A minibinder against an OmpA family protein from Myxococcales

The target, an OmpA family protein or possibly one domain of it: MRTLLLPLAAILVLAATPSCKSKTGESETTAPPNADTAPPVTQDADEGKDPNKANVTIDPRIIELCGIDEPHFSFNSSSLSPQAKKTLDALATCFKTGKAVGKNMRLVGHTDPRGDEEYNLGLGQKRADSVGGYLKKRGLGSDRVETSSRGKMDATGSDDASWAQDRKVEILLAD

The starting binder, 69 residues long: PLRIRLPGLPLSVILDDDSVELIVRRRADDDDDNDGKLSPERERAMRAAIREALRLQREYRARRRRAAQ

Predicted complex (target, then binder):
Amino acid sequence: MRTLLLPLAAILVLAATPSCKSKTGESETTAPPNADTAPPVTQDADEGKDPNKANVTIDPRIIELCGIDEPHFSFNSSSLSPQAKKTLDALATCFKTGKAVGKNMRLVGHTDPRGDEEYNLGLGQKRADSVGGYLKKRGLGSDRVETSSRGKMDATGSDDASWAQDRKVEILLAD
Amino acid sequence: PLRIRLPGLPLSVILDDDSVELIVRRRADDDDDNDGKLSPERERAMRAAIREALRLQREYRARRRRAAQ
Repeated sequence: MRTLLLPLAAILVLAATPSCKSKTGESETTAPPNADTAPPVTQDADEGKDPNKANVTIDPRIIELCGIDEPHFSFNSSSLSPQAKKTLDALATCFKTGKAVGKNMRLVGHTDPRGDEEYNLGLGQKRADSVGGYLKKRGLGSDRVETSSRGKMDATGSDDASWAQDRKVEILLAD
Repeated sequence: PLRIRLPGLPLSVILDDDSVELIVRRRADDDDDNDGKLSPERERAMRAAIREALRLQREYRARRRRAAQ
């Protein structure tokens, strides 16, 4: 009577089978597509396409609960500004021992719509992870912080200014 | 929404009809980041996992579209 639906492993198997071995393998010249661009960064003001930069926005509930003075700031994983450090340190303290003790934080990374989805999911995750890694180094345990990426799924920009707004990490209260 | 844990990777994927979200499990004792950077090997694994997740999402959408016809 155990024929109940072979486990959902069936779904995962379906994913594993097709790609077990078959690389189309001959269009290799396309395999190193310019797309695997390591993120060689320059910096600042957001050249419109720097994969290491994002604006950070903070959930109003966290702003109020933690008394955050500067809830919007630029973040650059290669060169964290003193302002970003100050705000993130305050957040970490608030969640560790302040009014947000016992609550969880969720960091969601976003990108602008340019580039493919695979690259942008990874880029958004790197942005969120960089912020989360700093908070962990300030003592906020990883069980309190979940990082995630939506890539370009929520992007709506169509020019440099609106693309800059798409490139963000949201710091949210988790349920 | 369907949540899938990717074996061997510190990733989970949430699939919805119209979206994919990656979630990374970070552990307190995990030294996964060398200053917040993944090793090249882990980065390749993450990219491969993302590619597979996107493939699954496309199959979900296609299957749903066929069922609606």

The site combines an exposed strand edge with the helix beside it. The binder's third strand pairs with the target's strand, binder L22 to target S149 and binder V24 to target T147. The binder's helix lays M46, I50 and L54 along the target helix bearing E117, E118, L121 and Q125. However reasonable they look, all structures and binding effects here are computed, not measured. Each candidate is made from, and compared with, the best design so far, the incumbent. Edits always name binder residues.

I50V is predicted to leave binding about the same, and the starting design remains the incumbent. Valine packs against target E118 and L121 as isoleucine does, so the extra carbon seems dispensable.

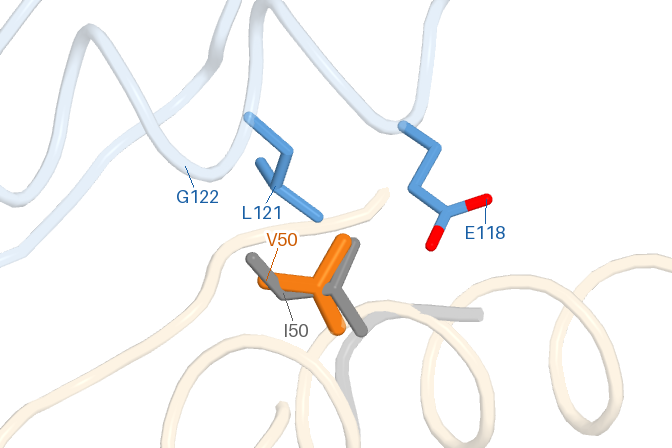
I50V beside target E118, L121 and G122, with the old side chain gray, the new one orange and target residues blue. Only one of the repeated predictions is pictured each time, with dashes for its possible hydrogen bonds; the text follows the consensus of the predictions, so the two can differ.

E52D makes no appreciable difference to predicted binding. Neither acid keeps a steady hold on the target from this helix position. Elsewhere, binder V20 loses its packing on target L121, at no evident cost.

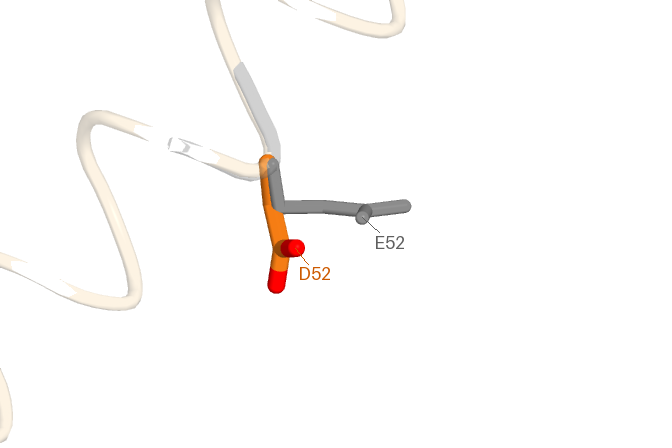
E52D, with the old binder laid onto the new pose and no target residue near enough to draw.

Together, E21R and D35Q are predicted to impair binding. No reliable pose emerges, so only the old contacts can guide us. Binder E21 forms salt bridges with target R106 and R150 and hydrogen-bonds to S148, while loop residue D35 pairs with target K137. An arginine between arginines would plausibly be repelled, though the edits are not tested separately.

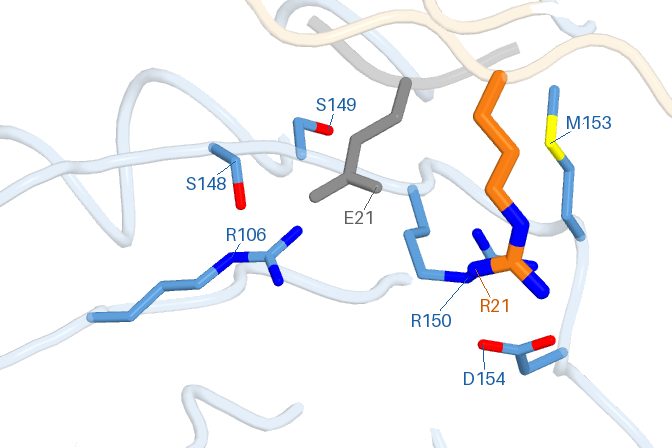
E21R laid onto the earlier pose, among target R106, S148, S149, R150, M153 and D154.

With I50Y, predicted binding holds level. The ring keeps target L121 and trades E118 for G122 and Q125, while binder E21 loses its hydrogen bond to target S148. The position appears to accept quite different sizes.

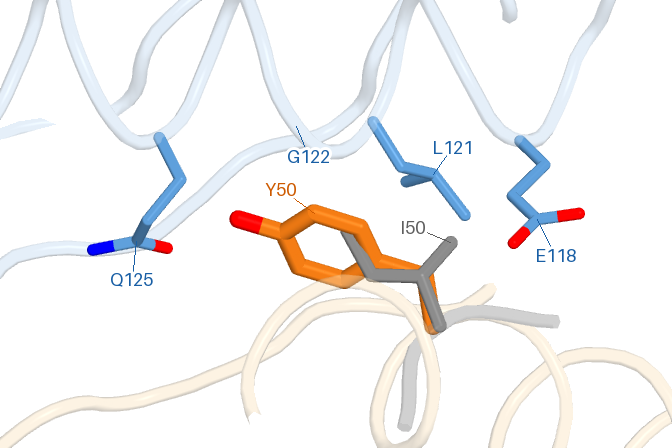
I50Y with target E118, L121, G122 and Q125.

E43Q is predicted to have little effect on binding. The neutral amide gives up the salt bridge from the binder's helix to target K126. Exposed ion pairs often contribute little, since water competes for both partners, and this may be such a case.

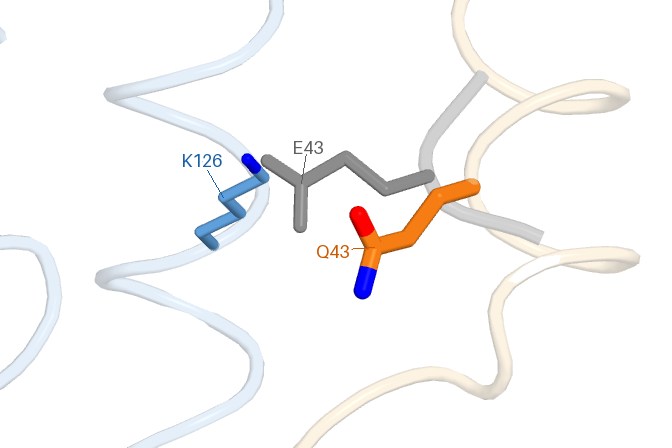
E43Q near target K126.

Combining S19T, V20I and L22A is predicted to impair binding, and the model cannot place this binder with confidence. All lie in the pairing strand. In the incumbent, S19 grazes target R150 and M153, V20 packs against L121 and M153, and L22 bonds to the S149 backbone. Alanine favors strands less than leucine does and might loosen the pairing, but no single edit can be blamed.

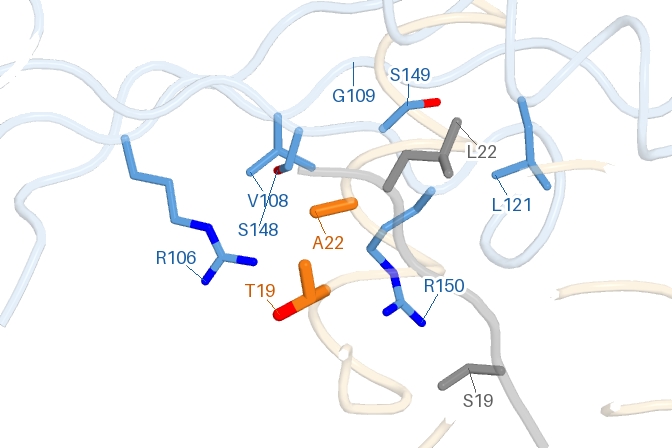
L22A and S19T laid onto the earlier pose, near target R106, V108, L121, S148, S149 and R150.

I23F with D35G leaves predicted binding essentially unchanged. Phenylalanine spreads from target E146 to R106 and S148 as well, while glycine abandons the salt bridge to K137. Either both matter little or their effects cancel.

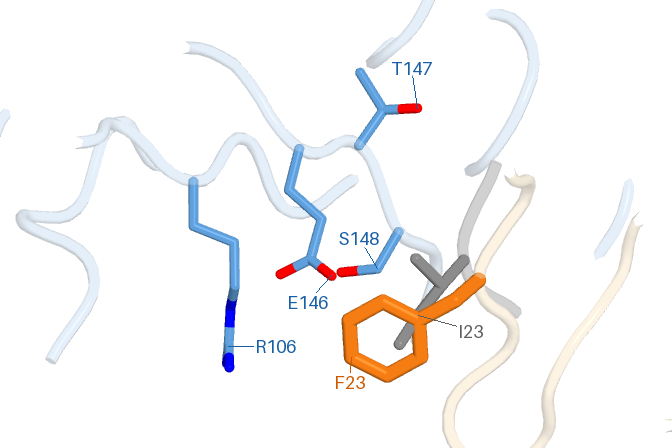
I23F with target R106, E146, T147 and S148.

For E43D, R51H and E59Q, the prediction is again little change in binding. The shorter aspartate still reaches target K126, and position 59 has no steady contact either way. Histidine only brushes target E118, where arginine packs and forms a salt bridge, suggesting that this ion pair is not essential.

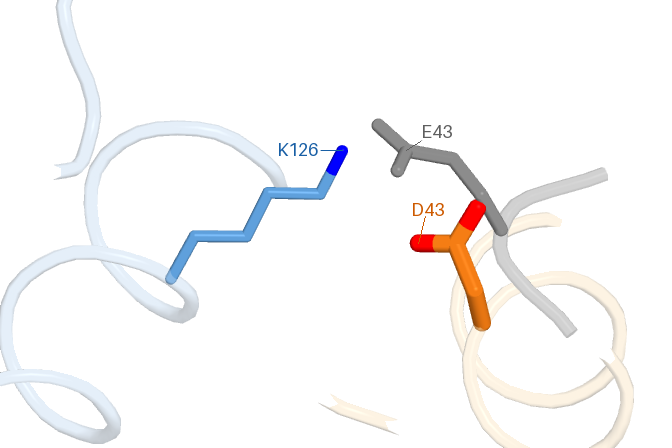
E43D beside target K126.

D35E is predicted to be neutral for binding. Although the charge is kept, the salt bridge to target K137 fades to a glancing contact. As with glycine here, the design seems to manage without it.

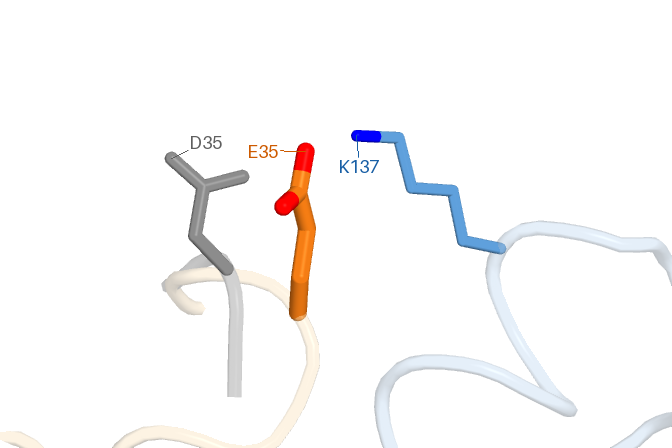
E35 and the original aspartate near target K137, with the old binder laid onto the new pose.

L2Q, R42E and E52R together are predicted to improve binding greatly, and this candidate becomes the incumbent. Position 2 is in the first strand and the others are in the helix. None touches the target steadily before or after, so contacts do not explain the gain. The edits might favor the binder's own fold, but their shares are unknown.

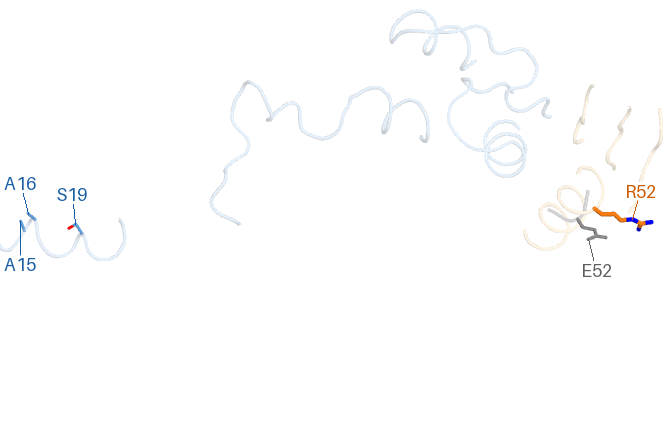
E52R with target A15, A16 and S19.

L6A is predicted to improve binding, and it too is carried forward. Neither side chain at this first-strand position has a steady target contact. Any benefit is presumably indirect, perhaps through how the binder's sheet packs.

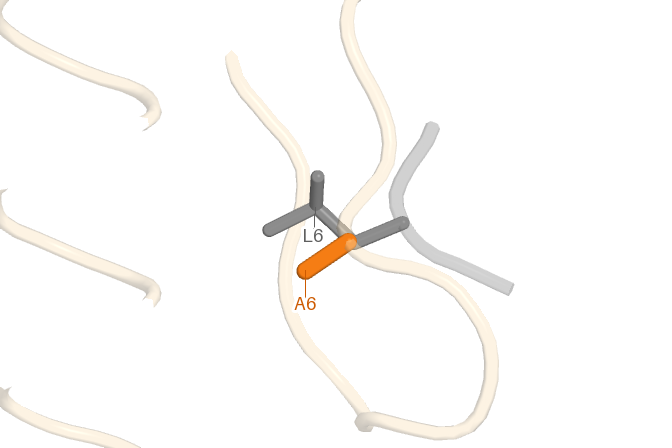
L6A, with no target residue close enough to draw.

R25W is predicted to impair binding severely and is discarded. The arginine, in the loop just beyond the pairing strand, only skims target E146, and tryptophan makes no steady contact. So light a touch hardly explains the loss. A flexible positive charge may suit the nearby acid, or the bulky ring may disturb the loop.

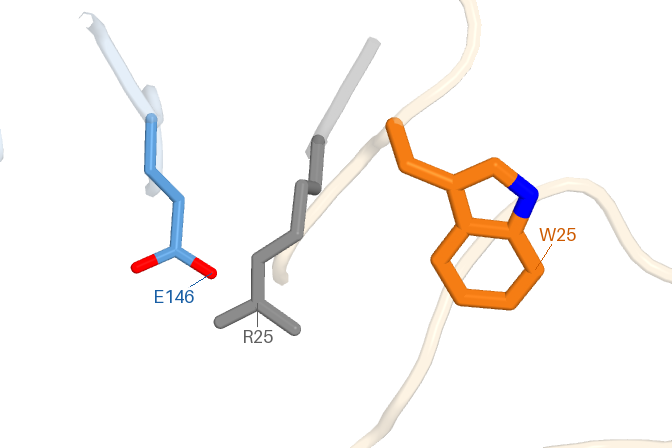
R25W near target E146.

The pair D17G and L22F is predicted to improve binding, giving a new incumbent. Position 17, in a loop, stays clear of the target, and phenylalanine keeps leucine's packing on target Q125 and its backbone bond to S149. The differences lie elsewhere: binder S19 gains a hydrogen bond to target R150, L54 packing on L121, and R61 a salt bridge with E117, while V24 leaves Q125. The binder may settle differently, through either edit or both.

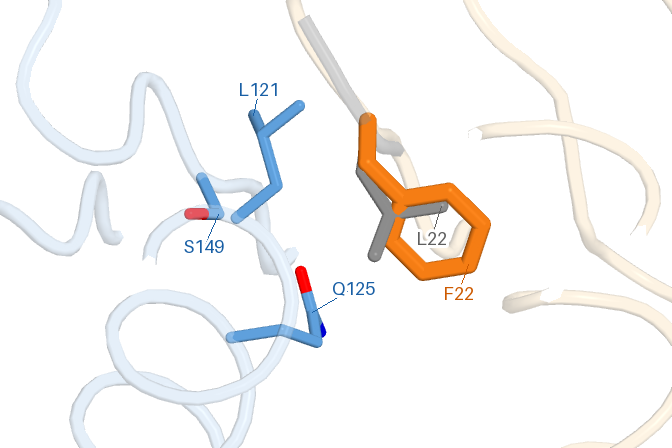
L22F with target L121, Q125 and S149.

A28M, D33E and R61S are predicted to impair binding sharply, so the incumbent stands. In the loop, position 28 moves from target D143 to K136, packing there and bonding through its backbone, and position 33 loses its faint touch on K136. In the helix, serine forfeits the salt bridge to target E117. Binder V24 regains target Q125, but S19 loses its bond to R150, and R25 and R26 their packing on E146 and S142. A displaced loop, the lost ion pair or both could be responsible.

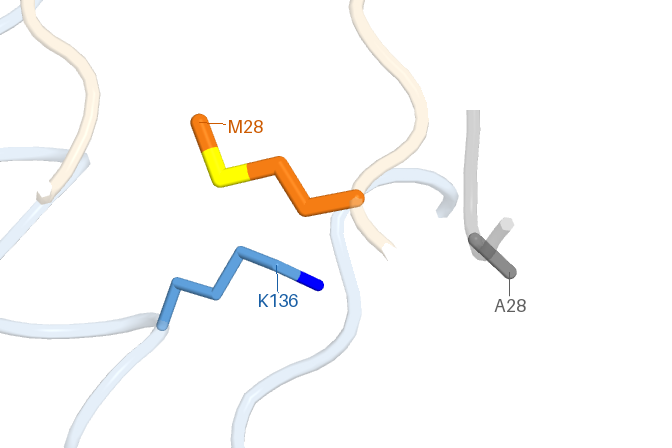
A28M beside target K136, with the old binder laid onto the new pose.

S12Y with I23T is predicted to leave binding much as it is, and neither is kept. Tyrosine reaches from the second strand to make a new hydrogen bond with target E146. Threonine still packs on E146 and replaces packing on S148 with a hydrogen bond. Binder R25 meanwhile loses its salt bridge to E146, so the gains may be offset.

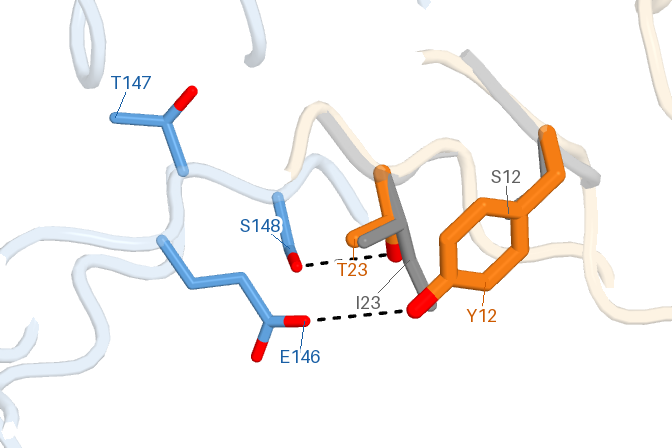
I23T and S12Y with target E146, T147 and S148.

The best design carries L2Q, L6A, D17G, L22F, R42E and E52R, and is predicted to bind far better than the start, with a confidently modelled interface.

Its sequence: PQRIRAPGLPLSVILDGDSVEFIVRRRADDDDDNDGKLSPEEERAMRAAIRRALRLQREYRARRRRAAQ

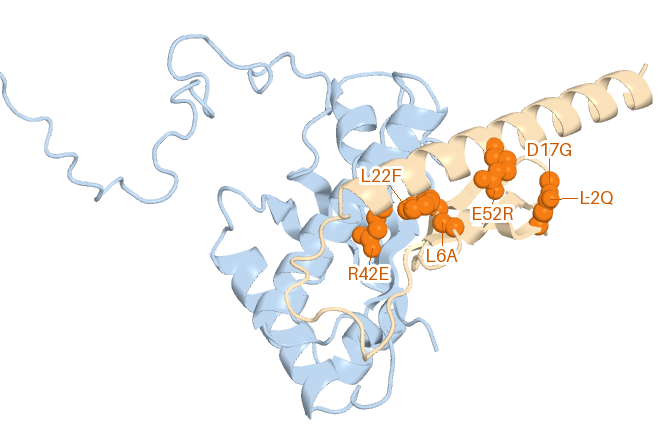
The final complex, target pale blue and binder pale orange, with side chains that differ from the start as orange spheres.

The predictions favor a binder strand that pairs through positions 22 and 24 with target S149 and T147, with a large hydrophobic residue at 22 against Q125. Beside it they favor an acid at 21 between target R106 and R150, and arginine at 25 near E146. Binder V20, M46, I50 and L54 supply nonpolar cover around target L121 and Q125, while R61 meets E117. Positions 23 and 50 appear to accept varied side chains, and the salt bridges from 35, 43 and 51 look expendable.

Tryptophan at 25 is the clearest thing to avoid. Arginine at 21, alanine at 22, methionine at 28 and serine at 61 are suspect, though each is seen only alongside other edits. Most retained edits make no steady target contact, so the residues behind the interface deserve attention too.